Side-chain edits in an antibody Fv against a DUF4911 domain-containing protein

The surface covered by this antibody Fv was a mostly helical patch, with an adjoining loop, on a DUF4911 domain-containing protein from Negativicutes. It offered a mix of aromatic, aliphatic and polar side chains, along with exposed backbone.

Target sequence: MEDSYVYFKISPEHTNYVNRILEGYEYLGVMTTVDRTEGICMVRSTPDTAPLVREILSSLPIELTLVEAV

Starting Fv: VH: QVQLVQSGAEVKKPGASVKVSCKAFGYSLTDRNLHWVRQAPGQGLEWVGWILRKSGFTRYAQKFQGRVTMTRDTSISTAYMELSRLRSDDTAVYYCAREISPNNYGFGSWGQGTMVTVSS VL: DIQMTQSPSSVSASVGDRVTIACQASQYIFDQLNWYQQRPGKAPQLLIYKASTLHSGVPSRFSGSGSGTDFTLTINSLQPEDFATYYCQQSYFDPLTFGGGTKLEIK

A model of the two together, with the target as the first chain:
Amino acid sequence: MEDSYVYFKISPEHTNYVNRILEGYEYLGVMTTVDRTEGICMVRSTPDTAPLVREILSSLPIELTLVEAV
Amino acid sequence: QVQLVQSGAEVKKPGASVKVSCKAFGYSLTDRNLHWVRQAPGQGLEWVGWILRKSGFTRYAQKFQGRVTMTRDTSISTAYMELSRLRSDDTAVYYCAREISPNNYGFGSWGQGTMVTVSS
Amino acid sequence: DIQMTQSPSSVSASVGDRVTIACQASQYIFDQLNWYQQRPGKAPQLLIYKASTLHSGVPSRFSGSGSGTDFTLTINSLQPEDFATYYCQQSYFDPLTFGGGTKLEIK
Repeated sequence: MEDSYVYFKISPEHTNYVNRILEGYEYLGVMTTVDRTEGICMVRSTPDTAPLVREILSSLPIELTLVEAV
Repeated sequence: QVQLVQSGAEVKKPGASVKVSCKAFGYSLTDRNLHWVRQAPGQGLEWVGWILRKSGFTRYAQKFQGRVTMTRDTSISTAYMELSRLRSDDTAVYYCAREISPNNYGFGSWGQGTMVTVSS
Repeated sequence: DIQMTQSPSSVSASVGDRVTIACQASQYIFDQLNWYQQRPGKAPQLLIYKASTLHSGVPSRFSGSGSGTDFTLTINSLQPEDFATYYCQQSYFDPLTFGGGTKLEIK
């Protein structure tokens, strides 16, 4: 349904890092914390940018797991 | 076994362009991000930029923005770095380097280097 | 940009000595620090990634430690083949940046 929303799980200590990375790629979307306890975050991207967002996130040198919406 | 084989040395005049190639063996260019790093004679290492494995999207260090273009042709397993408007301080060995894993920017495999000399 | 400060810039040591090389990041980088060895006229070779993990095939006399901003490469029982230049590299934020290098000379 929301194909353009990208959900992922990280340790909360990496939240600022991921946000700074995404900000460096203009037009990718805005990061939001969905569940602070479980470390679930979301990027509100577009259908055009979501594939690039997934590729960037999966390439980061931290533990990060792409997940389904919760 | 992974191997990166680069094109031969180049001598260029200021203002010219150079295009260095990097042919990959033992893996697909779509399996790992590829980086370019340079080293001026007697100097340290300097990251130039990278090309993402799936999309081919590129990011360059700011000092090269507008002068460097990184491309690839996955059908012949070859990546390219083109640097334009050359000046004498671009004289360096240029390396292509592959990440050790998709989420680790440690460079486990390096090309042999391509010497680019810019002189009048 | 994250600046990497390496020290010393050069060191002379004898075979069998223990040598340490320091690397300091200008920002917190967790464990995202790699070490390379470069012999004259050759491409760099990865020694250690994620601060302390030995790359495949690297002798166990090499070790890395540290986290955050302060990192150390240690060579125990220095061998003749270890004379080279050593670089640290942060892998946390682009642009990826290297230390200025440490030239290790064998007495």

All structures and outcomes here were computed rather than measured, so every verdict on binding is a prediction drawn from scoring a modeled interface. HC and LC mark the binder's heavy and light chains, each numbered sequentially rather than by an antibody convention. Every variant was built on, and compared with, the best design at that point, called the parent sequence.

The first variant combined HC R53L, HC Y105F and LC F93T. The backbone of HC R53 had hydrogen-bonded to target E55. HC Y105 had bonded to the backbone of target S59 and rested against S59 and P61, while LC F93 had lain against target Y17, R20 and I21. The variant scored far below the parent sequence and could not be placed reliably on the target. Losing a hydroxyl and an aromatic ring may have mattered, but no single edit could be blamed.

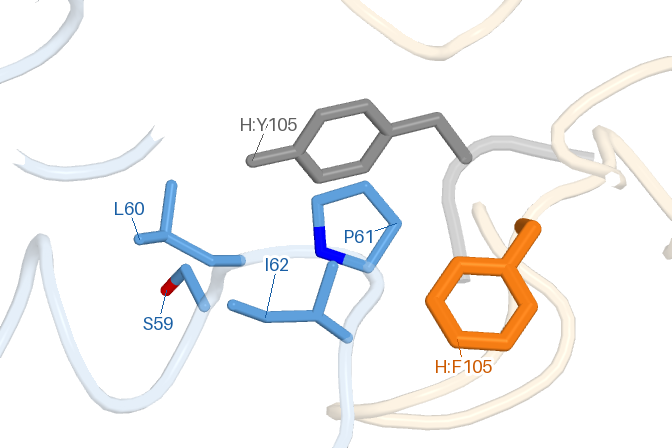
HC Y105F is overlaid on the parent pose near target S59, L60, P61 and I62, with the old side chain gray, the new one orange and target residues blue. In every panel, a dashed line is a polar contact in that particular model; the text counts only contacts that most of the models share.

HC L52H changed a CDR-H2 leucine that had pressed against target E55. It was predicted to destabilize the complex greatly, and no dependable pose emerged. A rigid, polar ring probably fitted poorly where an aliphatic chain had met the helix.

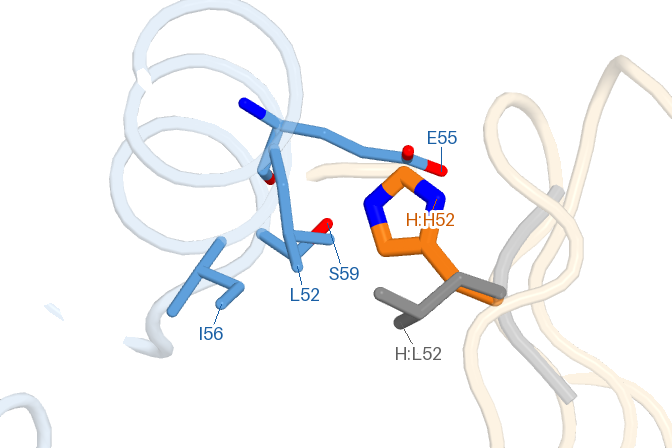
HC L52H is overlaid on the parent pose beside target L52, E55, I56 and S59.

Next came HC R53D, HC Y105S and LC Y92N together. HC R53 had contacted target E55, HC Y105 had met target S59 and P61, and LC Y92 had leaned on target Y17 while bonding to it through its own backbone. This variant was far inferior by the score, and its placement was uncertain. Shrinking both tyrosines plausibly removed useful packing, although that could not be separated from the charge reversal at HC 53.

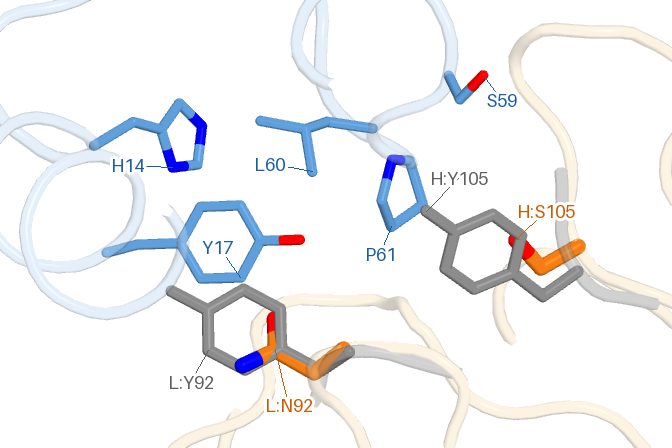
LC Y92N and HC Y105S are overlaid on the parent pose with target H14, Y17, S59, L60 and P61.

HC R59L replaced a CDR-H2 arginine that had hydrogen-bonded to the backbone of target G24 and lain along G24 and Y25. It scored below the parent sequence. Without a trustworthy pose the cause stayed unclear, though a wholly nonpolar side chain may have been a poor neighbor for exposed backbone.

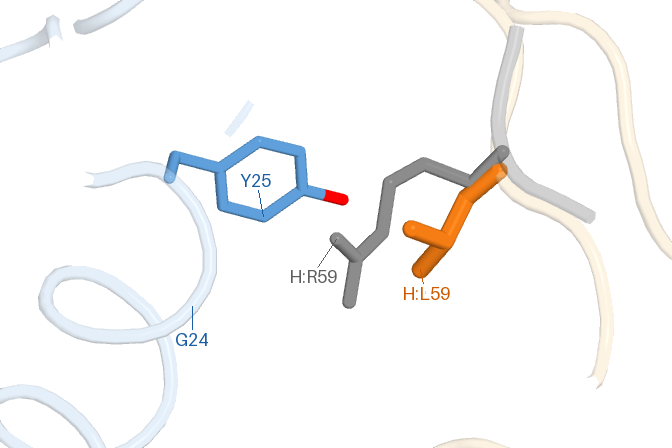
HC R59L is shown with target G24 and Y25.

In CDR-H3, HC P102H altered a proline that had only grazed target S58 and S59. The score was essentially unchanged, and the edit was not kept. Histidine brushed the same serines just as lightly, suggesting that this position contributed little to the interface.

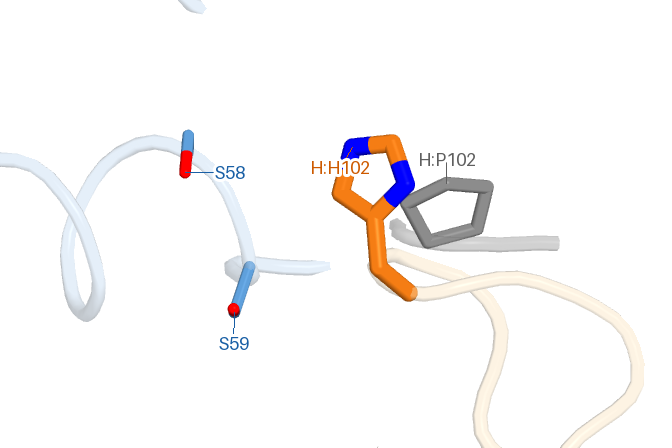
HC P102H is shown beside target S58 and S59.

HC R59Y put a tyrosine in place of the arginine that met target G24 and Y25. The variant scored far below the parent sequence and yielded no reliable pose. The bulky ring may have been harder to accommodate than a flexible, charged chain.

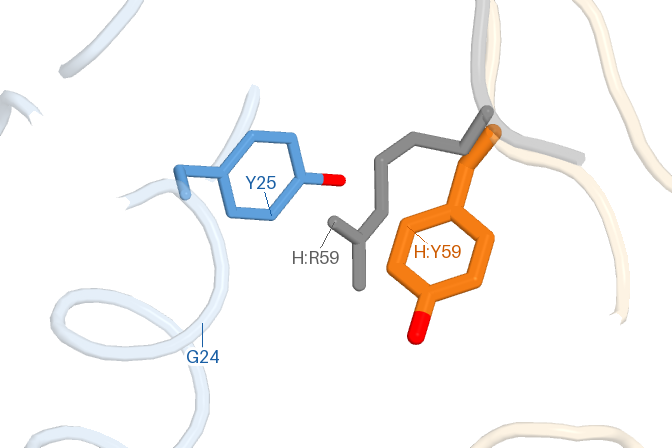
HC R59Y is shown with target G24 and Y25.

LC Q32F changed a CDR-L1 glutamine that had touched target P61 and hydrogen-bonded to its backbone. The edit was predicted to stabilize the complex and entered the parent sequence. Phenylalanine gave up the hydrogen bond but covered both P61 and I62 of the target, while HC Y105 stopped packing against target S59. Aromatic rings sit well on proline, and burying more of this nonpolar loop likely outweighed the losses.

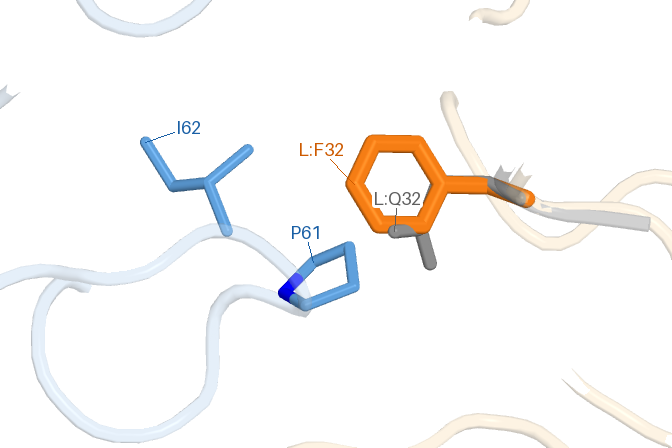
LC Q32F is shown against target P61 and I62.

On that background, HC L52M exchanged the leucine beside target E55 for methionine. It scored about level with the parent sequence and was set aside. The flexible chain reached target Y25 and I56 as well as E55, but HC N33 lost its hydrogen bond to target S59. Gain and loss may have canceled.

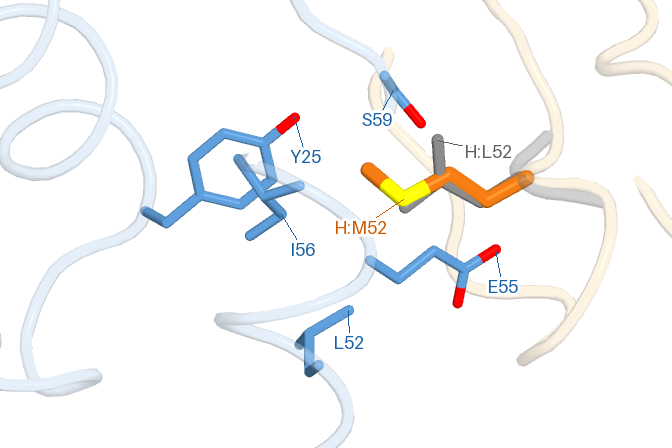
HC L52M is shown among target Y25, L52, E55, I56 and S59.

LC S91D replaced a CDR-L3 serine that had made only glancing contact with target P61. It was predicted to destabilize the complex severely. Aspartate hardly reached P61 either. Elsewhere, HC Y105 regained its packing against target S59, and LC Y92 bonded to target H14 and touched I62. These gains did not explain the result; one possibility was the cost of partly burying an unpaired charge.

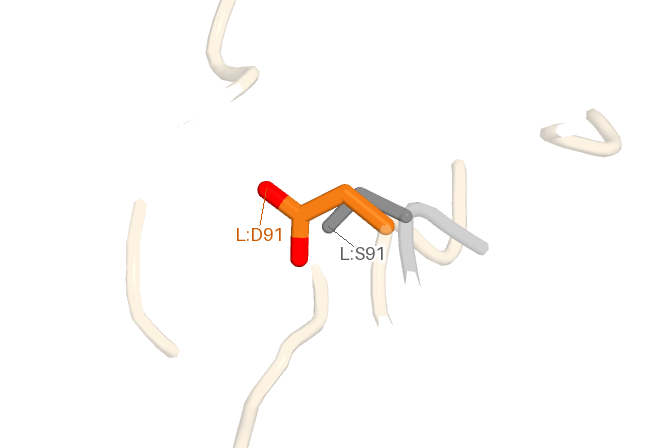
LC S91D is shown with no target residue close enough to be drawn.

HC R59H placed histidine where arginine had bonded to target G24 and lain against Y25. The two were comparable by the score, and arginine stayed. Histidine kept only the Y25 contact. HC W50 gained a hydrogen bond to target Y25, LC Y92 bonded to and packed against target H14, and LC F93 left target I21. The G24 bond therefore seemed dispensable, perhaps because the new contacts compensated.

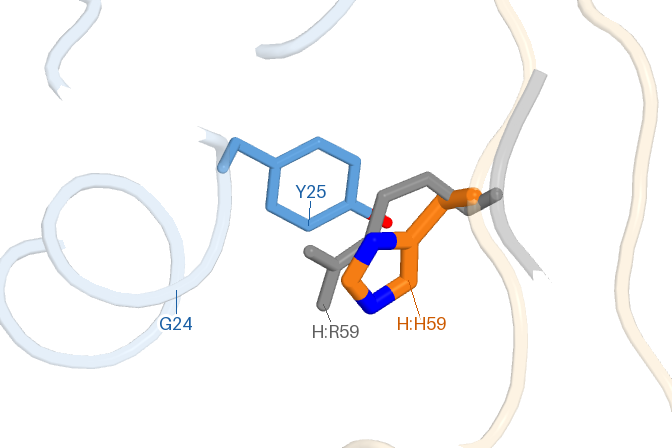
HC R59H is shown with target G24 and Y25.

HC R59Y was then tried with LC F32 present, again replacing the arginine at target G24 and Y25. It was inferior by the score. Tyrosine touched Y25 alone, the light chain gained target H14 and lost I21 as it had with histidine, and HC Y105 settled against target S59. The HC W50 bond did not appear. Such similar contacts hardly explained the difference, but the series suggested that HC 59 suited polar residues able to carry positive charge better than more hydrophobic ones.

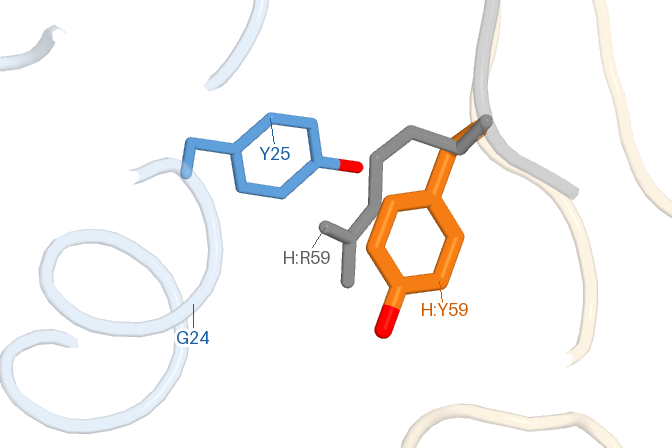
HC R59Y is shown next to target G24 and Y25.

Another variant joined HC R32Y, HC L52M and HC K54E. HC R32, in CDR-H1, had made no lasting contact with the target. HC L52 and HC K54 had both touched target E55, the lysine also bonding to it through its backbone. The variant scored above the parent sequence, and all three edits were carried forward.

HC Y32 remained off the target, HC M52 spread across target Y25, E55 and I56, and HC R53 gained a hydrogen bond to target S58. HC E54 preserved the packing and backbone bond, despite bringing a negative charge close to target E55, which would normally be unfavorable. Because methionine alone had been neutral, the gain presumably needed at least one other edit, but none could be credited individually.

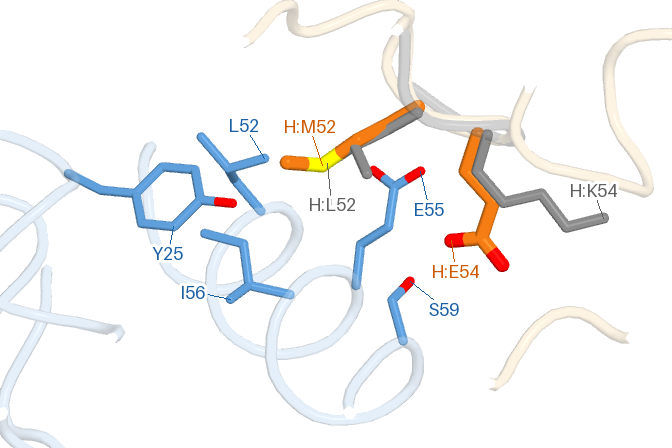
HC L52M and HC K54E are shown with target Y25, L52, E55, I56 and S59.

LC S91I revisited the serine that had skimmed target P61. It was superior by the score and joined the parent sequence. Isoleucine packed against the proline, HC N103 gained a hydrogen bond to the backbone of target L60, and HC N104 gained packing and a bond to the backbone of target S59. LC F93 lost contact with target Y17. A branched hydrophobic chain probably filled space that serine had left open, a reading that also fitted aspartate's poor showing.

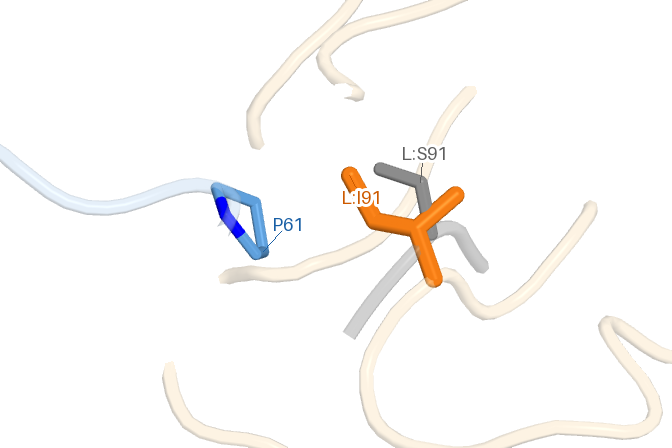
LC S91I is shown beside target P61.

LC Y92G removed the ring that had leaned on target Y17, at a position whose backbone also bonded to that residue. It scored on a par with the parent sequence and was not adopted. The backbone bond survived, and LC F93 picked up target Y17 while releasing I21. The neighboring ring apparently stood in for the missing one.

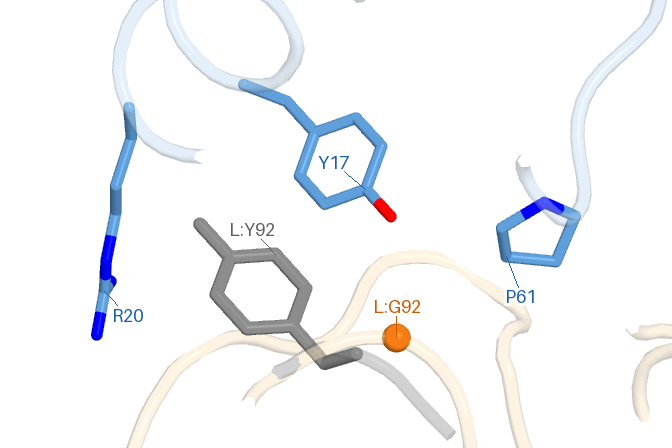
LC Y92G is shown with target Y17, R20 and P61.

HC P102N, HC N104D and HC Y105H changed CDR-H3 together. The proline had grazed target S58 and S59, the asparagine had packed against target S59 and bonded to its backbone, and the tyrosine had rested on target P61. The variant scored below the parent sequence.

HC H105 bonded to the backbone of target S59 and L60 and touched both, along with P61, while HC N102 stayed marginal. However, HC D104 lost steady contact, HC W50 left target S59, and LC F30 left target E13. Aspartate lacks asparagine's side-chain hydrogen-bond donor, which may have contributed, although that edit was never tested alone.

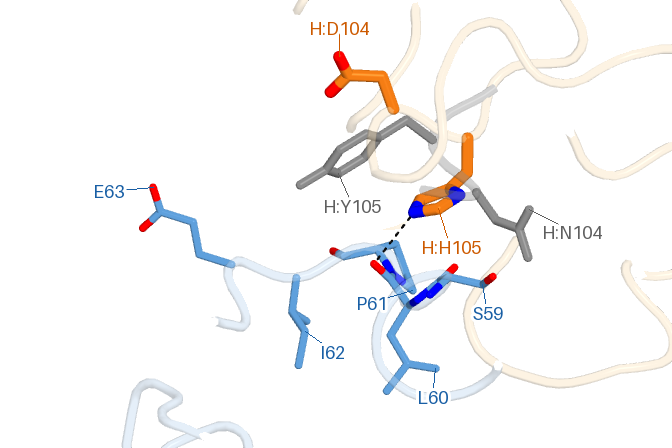
HC Y105H and HC N104D are shown with target S59, L60, P61, I62 and E63.

The best design overall carried HC R32Y, HC L52M, HC K54E, LC Q32F and LC S91I. It scored far above the starting Fv, and its interface was modeled with confidence.

Final Fv: VH: QVQLVQSGAEVKKPGASVKVSCKAFGYSLTDYNLHWVRQAPGQGLEWVGWIMRESGFTRYAQKFQGRVTMTRDTSISTAYMELSRLRSDDTAVYYCAREISPNNYGFGSWGQGTMVTVSS VL: DIQMTQSPSSVSASVGDRVTIACQASQYIFDFLNWYQQRPGKAPQLLIYKASTLHSGVPSRFSGSGSGTDFTLTINSLQPEDFATYYCQQIYFDPLTFGGGTKLEIK

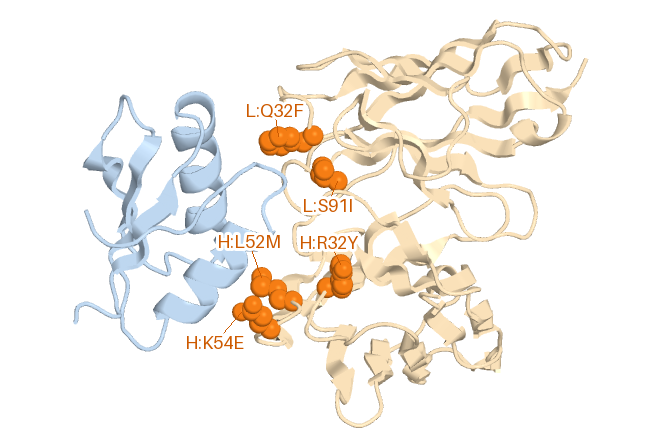
The whole final complex is shown with the target pale blue, the binder pale orange and the side chains that differ from the start as orange spheres.

For this target, the predictions most clearly favored hydrophobic cover around P61 and I62, with an aromatic ring at LC 32 and a branched aliphatic chain at LC 91. Nearby, asparagines at HC 103 and HC 104 bonded to the target backbone from S58 to L60. Target E55 was held by the backbone of HC 53 to 55 and the hydroxyl of HC S55, with leucine or methionine suiting HC 52. Aromatic residues at HC 57, HC 105, LC 30 and LC 93 supplied further packing, though none was tested alone.

The predictions tolerated histidine at HC 102, glycine at LC 92, and either arginine or histidine at HC 59. They disfavored aspartate at LC 91, histidine at HC 52, leucine or tyrosine at HC 59, and combined edits that stripped away contacting rings or the amide of HC N104.